User: The target is a TIL domain-containing protein from Panagrolaimus.

Target sequence: MKQLYIATVFLMLVFAAFSDAKCPSNEHLVTRLCCNKSCEVANLPKNKRCKWPCAKVAPQCHCNRTFFRHKNGNCVPKAQC

Starting nanobody, numbered sequentially: QVQLQESGGGLVQAGGSLRLSCAASGRTSSIFRIGWFRKAPGKEREFVAAIVSSSGTIYYADSVKGRFAFSRDNAKNTVYLQMNSLKPEDTAVYYCVALVVVRIRPYSYSFEDYWGQGTQVTVSS

Predicted complex (target, then binder):
């Protein structure tokens, strides 16, 4: 019973951490990745940015619409790439 | 950084088969997805087939489904594309492409595409 309780609490804490994760400004949490949102591809049409099939991913922050991932790690407007 | 080396292209008659190989080297543990794109004359580059490294899920373009078979040898860091029932429409330069992921901070990742030099596949009628 102690071992099951400890494992259950650990799993709940790990799950709660992912569920409570907050993305930085201009980002939102996703569990499917469809499109490349890097500054490198920001000038390409959507169909060329989204050429890979969507894939399931661990929860991660993805740039909001009209924002792109800069080399410094921030999601910025296209003009700031 | 990741380097990709394609091989196995060539000239083949319609209805024939070819097997493409792509050996990956460098920081291969950072590869999130690896697969094949192709560029035919007068057409845009298009997706052919790929695998998601962590799940092993394989995806195919509708135009090749049932004819092409993707496989992976993790020990050799190599992926393969077995191309069967080839058609003249399959004529293209085939590129091995890897999507590399780097964690920037918790829950935030950078993605970059790495492309091989390409291998020509020509299917004659």
């Amino acid at each position: 019973m102690k071992q099951l309780y400890i494992a259950t609490v650990f799993l709940m804490l790990v799950f709660a951490a992912f569920s409570d994760a907050k993305c930085p400004s201009n980002e939102h949490l996703v569990t499917r990745l469809c499109c490349n949102k890097s500054c490198e591809v920001a000038n390409l049409p959507k169909n060329k940015r989204c050429k890979w099939p969507c894939a399931k991913v661990a929860p991660q922050c993805h740039c909001n619409r009209t924002f792109f991932r800069h080399k410094n790690g921030n999601c910025v407007p296209k003009a700031q790439c | 950084q990741v380097q990709l080396q394609e091989s196995g292209g060539g000239l083949v008659q319609a209805g024939g088969s070819l097997r493409l190989s792509c050996a990956a080297s460098g920081r291969t543990s950072s590869i999130f997805r690896i697969g094949w794109f192709r560029k035919a004359p007068g057409k845009e580059r298009e997706f052919v087939a790929a695998i998601v490294s962590s799940s092993g899920t394989i995806y195919y373009a509708d135009s090749v489904k049932g004819r092409f078979a993707f496989s992976r040898d993790n020990a050799k860091n190599t992926v393969y594309l077995q191309m069967n029932s080839l058609k003249p429409e399959d004529t293209a330069v085939y590129y091995c492409v890897a999507l590399v992921v780097v964690r920037i901070r918790p829950y935030s990742y950078s993605f970059e595409d790495y492309w091989g030099q390409g291998t020509q596949v020509t299917v004659s009628s």

Expert: Every structure and effect here comes from computational prediction, with nothing measured in a lab.

User: What does G35F+Y107W do?

Expert: Predicted affinity is lower, and no reliable pose emerges. Gly35 in CDR1 grazed target Trp52, while Tyr107 in CDR3 touched target Ala21 and paired backbones with Cys61. Either larger side chain may crowd the interface.

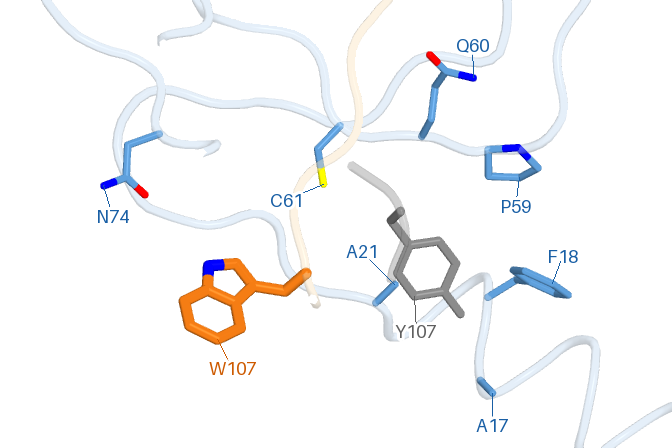
Y107W overlaid on the earlier pose near target Ala21 and Cys61, with the old side chain gray, the new orange and target residues blue. Only one of the repeated predictions is pictured each time, with dashes for its possible hydrogen bonds; the description keeps to bonds found in a majority of the models.

User: And F32S+Y59G+Y107F?

Expert: This is predicted to be neutral, so the start remains the working design. CDR1 position 32 loses target Ala55 and Val57, and CDR2 position 59 loses target Pro53. Phe107 keeps the backbone bond and now leans on target Pro59. The contacts don't explain why the losses cost so little.

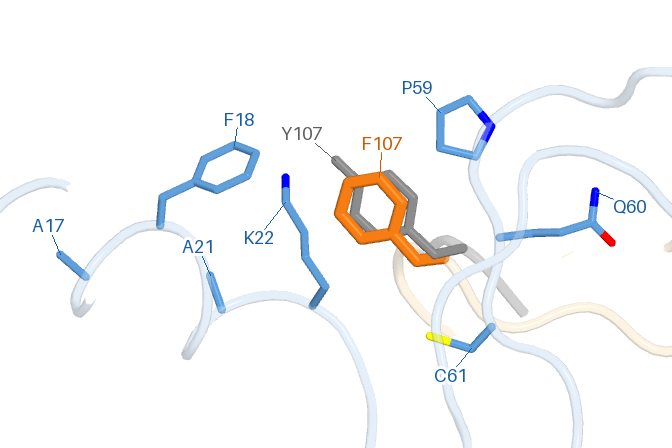
Y107F near target Ala21, Pro59 and Cys61.

User: What about R33D+D113L?

Expert: The pair is predicted to destabilize the complex, leaving the pose uncertain. Arg33 in CDR1 lay against target Trp52 and hydrogen-bonded to Pro53's backbone, which a short aspartate probably cannot do. Leucine cannot replace the hydrogen bond from CDR3's Asp113 to target Trp52.

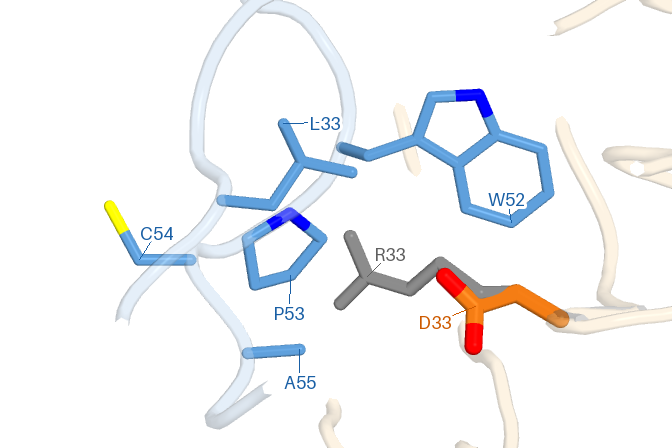
R33D overlaid on the earlier pose near target Trp52 and Pro53.

User: How does F111L+D113E fare?

Expert: Predicted affinity is essentially unchanged, and neither swap is kept. In CDR3, Leu111 still covers target Leu33 and adds contact with Asn36, while Glu113 preserves the bond to target Trp52. Similar chemistry seems to do similar work.

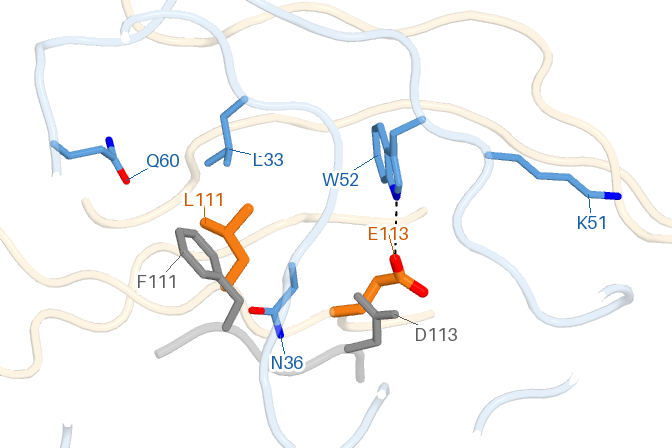
F111L+D113E near target Leu33, Asn36 and Trp52.

User: V52T+F111Y?

Expert: Predicted affinity is higher, making this the working design. Tyr111 retains the packing on target Leu33 and gains a hydrogen bond to Gln60, plausibly through its hydroxyl. CDR2's Thr52 only brushes target Ala55, as valine did, so tyrosine is the likelier contributor.

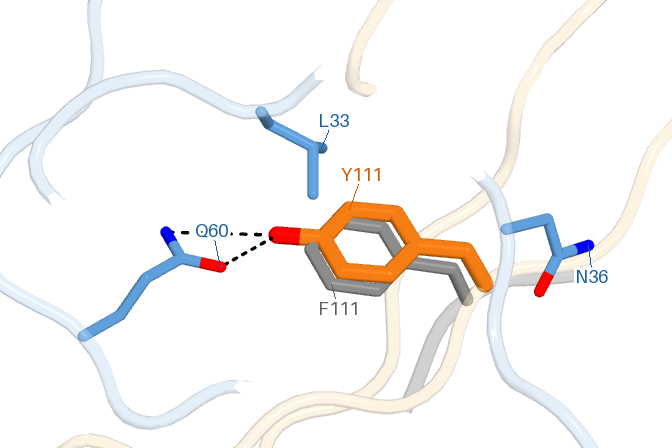
F111Y near target Leu33 and Gln60.

User: What happens with F32T+R105D?

Expert: It is predicted to be strongly deleterious, with no dependable pose. Phe32 covered target Leu33, Ala55 and Val57. Arg105 in CDR3 formed a salt bridge with target Glu27, which aspartate would be expected to repel.

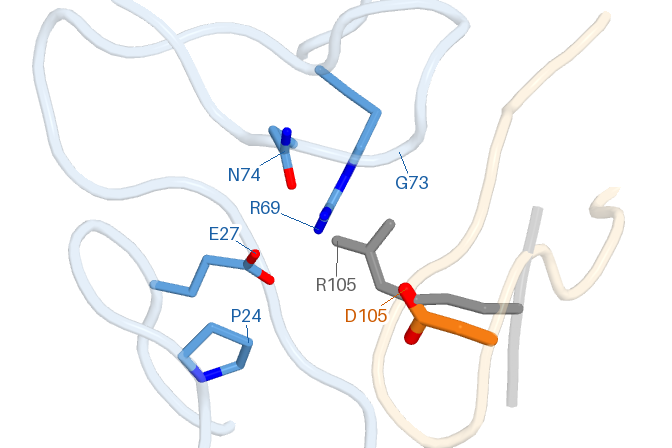
R105D near target Glu27, Arg69 and Gly73.

User: And Y109Q+S110G, in CDR3?

Expert: Predicted affinity is lower. Tyr109 rested on target Gln60 and bonded to Arg69 through its backbone, whereas glutamine only skims them. Position 110 hardly touches the target either way, so the lost ring may matter more.

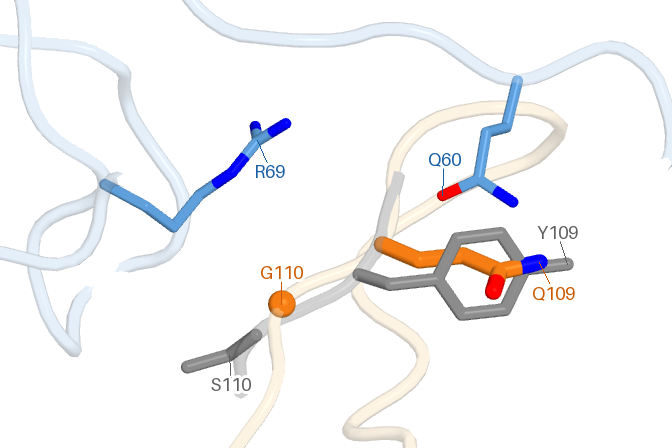
Y109Q+S110G near target Gln60 and Arg69.

User: What does R33K+Y107F do?

Expert: These swaps are predicted to destabilize the complex. Lys33 keeps arginine's contacts, and Phe107 keeps its backbone bond but leaves target Ala21. Elsewhere, Asp113 loses a salt bridge to target Lys51. Y107F appeared in a neutral design, which casts some suspicion on lysine.

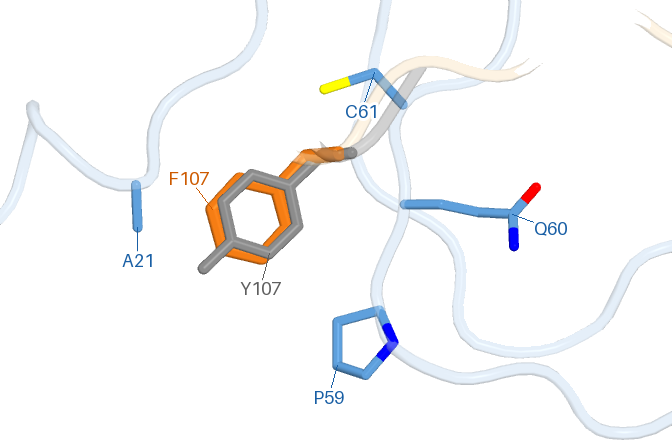
Y107F near target Ala21 and Cys61.

User: How about I104V+S110N?

Expert: This is predicted to be beneficial and becomes the working design. CDR3's Val104 sits on target Arg69 and Gly73, as isoleucine did. Asn110 lies against target Arg69 and hydrogen-bonds to His70's backbone, perhaps because its amide reaches farther than serine. Tyr111 also gains a backbone bond to target Ser38.

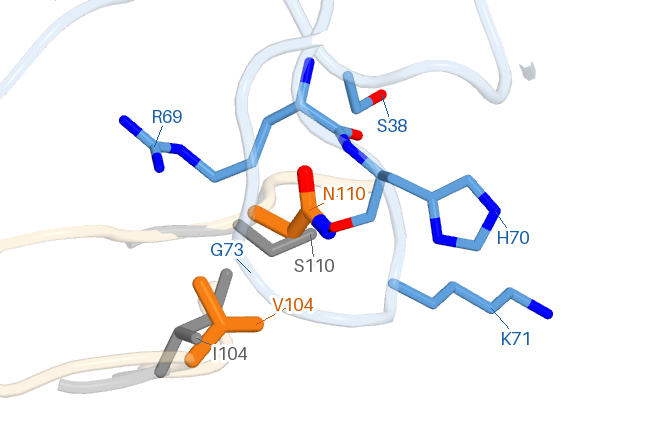
I104V+S110N near target Arg69, His70 and Gly73.

User: F32V+N110H?

Expert: Predicted affinity is much lower. Val32 loses the target's hydrophobic patch, and His110 loses the bond to target His70. The binder's bonds from Tyr111 to target Asn36 and Ser38 and from Asp113 to Lys51 also vanish. Serine at 32 was tolerated in an earlier combination, so histidine may be unsettling CDR3.

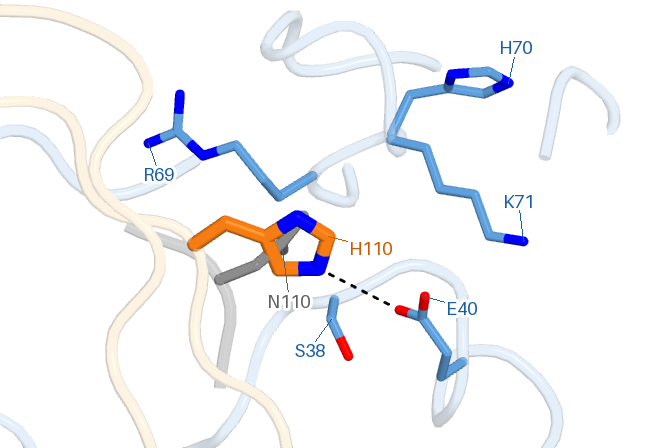
N110H near target Ser38, Arg69 and His70.

User: What about S53G+S55D+E112Y?

Expert: Together they are predicted to stabilize the complex, and all are carried forward. CDR3's Glu112 sat beside target Glu40, and tyrosine keeps that packing without the like charge, a plausible source of the gain. In CDR2, Gly53 makes no lasting contact and Asp55 grazes target Lys56. Asn110 adds a bond to target Ser38.

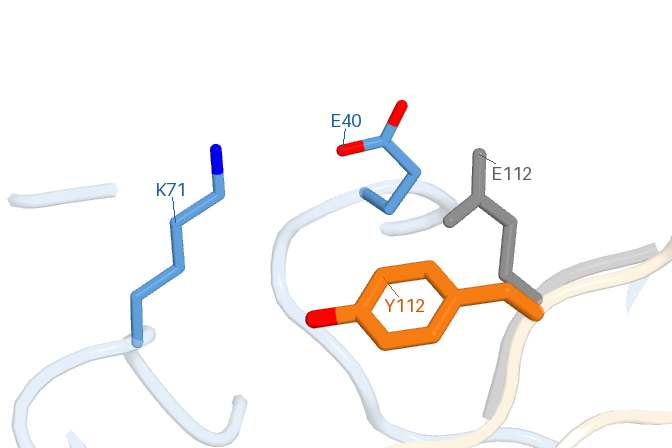
E112Y near target Glu40 and Lys71.

User: And Y59L+N110D+Y111Q?

Expert: Predicted affinity is far lower, and the pose is unreliable. The swaps remove the rings on target Pro53 and Leu33. Aspartate also lacks the amide donor that Asn110 probably offered to target His70's backbone. Their separate costs are unknown.

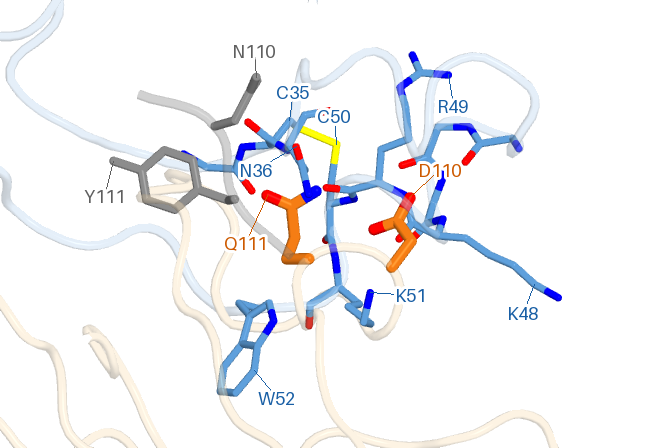
Y111Q+N110D overlaid on the earlier pose, with target Asn36, Lys51 and Trp52.

User: How does F32L+Y59H+A98R fare?

Expert: It is predicted to destabilize the complex severely, with no trustworthy pose. Phe32 touched target Leu33 and Val57, and Tyr59 touched Pro53. CDR3's Ala98 just reached target Trp52, and a long, charged arginine may not fit there.

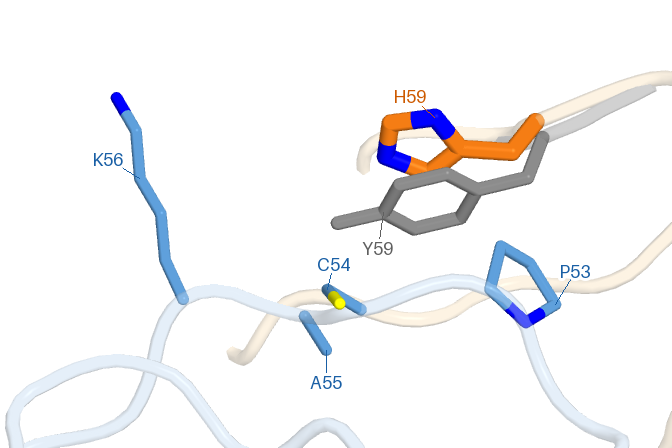
Y59H overlaid on the earlier pose near target Pro53.

User: L99V+D113Q?

Expert: This design is predicted to be highly deleterious. CDR3's Val99 still meets target Trp52 and Gln113 still bonds to it, but the neutral amide forfeits the salt bridge to target Lys51. Val104 and Ser108 also lose contacts with target Arg69, suggesting a wider loop shift.

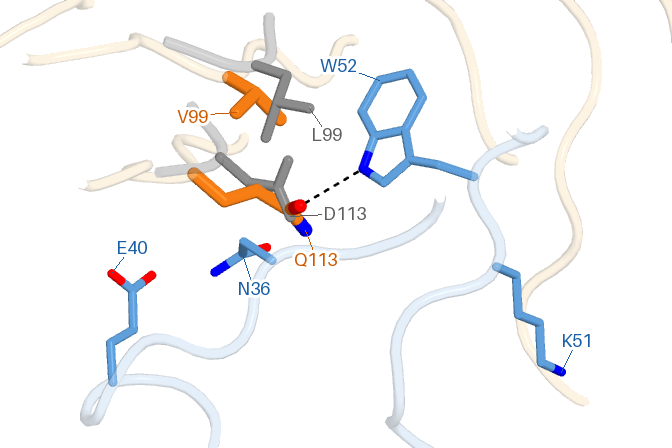
D113Q+L99V near target Lys51 and Trp52.

User: What does V104G+S108G+Y111F do?

Expert: Predicted affinity is much lower. Gly104 leaves target Arg69 and Gly73, and CDR3's Gly108 drops serine's bond to Arg69. Phe111 stays on target Leu33 but loses the bonds to Gln60, Asn36 and Ser38. Tyr107's backbone pairing with target Cys61 goes too.

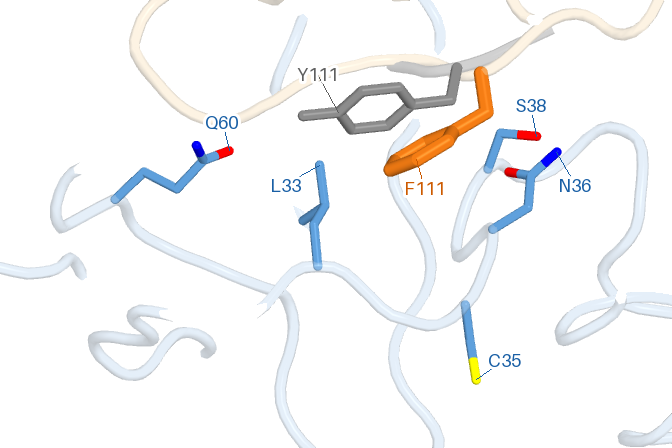
Y111F near target Leu33, Asn36, Ser38 and Gln60.

User: And P106E+Y107N+S108G?

Expert: Predicted affinity is higher, so this becomes the working design. CDR3's Glu106, like proline, has no stable contact. Asn107 leaves target Ala21 but preserves the backbone pairing with Cys61. Gly108 again gives up bonding to target Arg69, while Asn110 picks up Arg69's backbone. These contacts don't clearly explain the gain, but S108G is evidently tolerable in this setting.

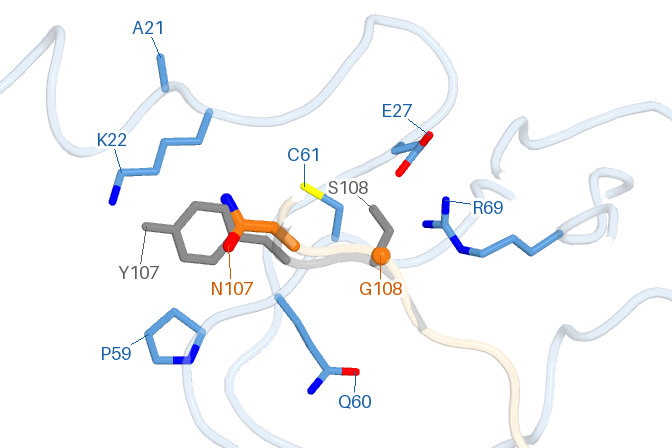
Y107N+S108G near target Ala21, Cys61 and Arg69.

User: What about V104I+R105I?

Expert: The pair is predicted to destabilize the complex greatly. Ile104 keeps valine's contacts, but Ile105 loses target Pro24 and the Glu27 salt bridge. Asn110 and Tyr111 also release target Ser38. Earlier designs accommodated Ile104, so losing arginine is the likelier cause.

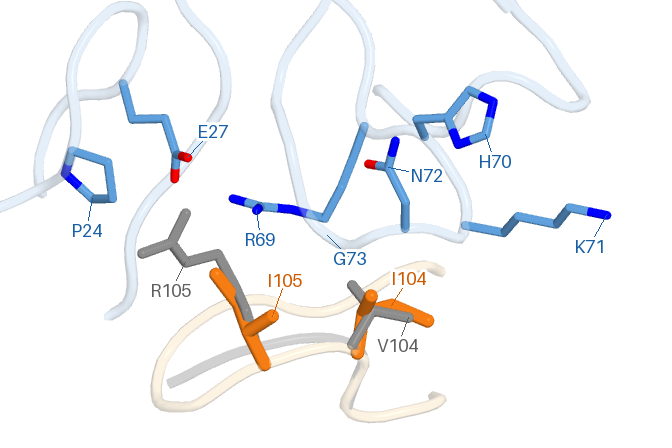
V104I+R105I near target Pro24, Glu27 and Gly73.

User: R105Y+Y111L+D113Q?

Expert: This is predicted to be strongly deleterious, and no credible pose remains. It removes the charges that paired with target Glu27 and Lys51, along with the hydroxyl that likely reached Gln60. Any of these could contribute.

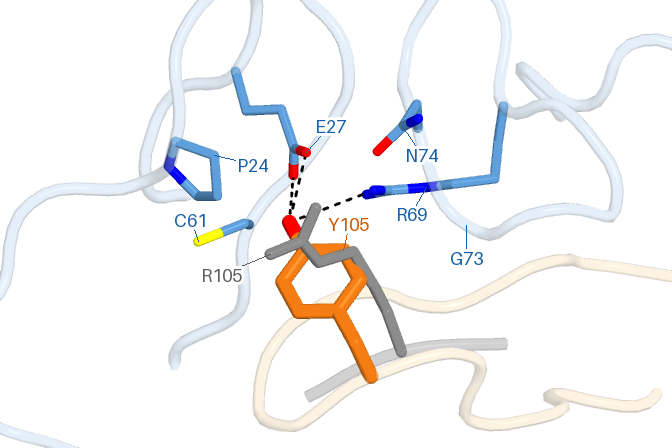
R105Y near target Pro24, Glu27 and Arg69.

User: Which design comes out best?

Expert: It is the one carrying V52T+S53G+S55D+I104V+P106E+Y107N+S108G+S110N+F111Y+E112Y. Its predicted affinity is far higher than the start's, and its modelled interface is confident.

Final sequence: QVQLQESGGGLVQAGGSLRLSCAASGRTSSIFRIGWFRKAPGKEREFVAAITGSDGTIYYADSVKGRFAFSRDNAKNTVYLQMNSLKPEDTAVYYCVALVVVRVRENGYNYYDYWGQGTQVTVSS

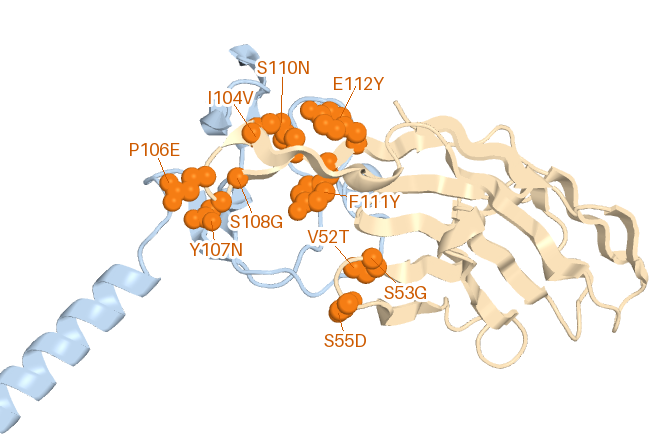
The final complex, with the target pale blue, the binder pale orange and changed side chains as orange spheres.

User: What does this target want from a binder?

Expert: The predictions favor surrounding target Trp52 and Pro53 with the binder's Arg33, framework Phe37 and Phe47, Ala50, Tyr59, Val97 and Leu99. Phe32 covers a neighboring hydrophobic patch, though it and Tyr59 were dispensable in one combination.

In CDR3, they favor Arg105 opposite target Glu27 and an acid at 113 near Lys51 and Trp52. They also favor a branched hydrophobic residue at 104, Asn110 for hydrogen bonds around target Ser38 and Arg69, and tyrosines at 109, 111 and 112 against target Gln60, Leu33 and Glu40. Position 107 pairs with target Cys61 through its backbone and needs no ring.

They disfavor removing the charges at 105 or 113, replacing Arg33 or Asn110, adding bulk at 35 or 98, and probably placing an acid beside target Glu40. Since the swaps came in groups, each single-residue preference remains an inference.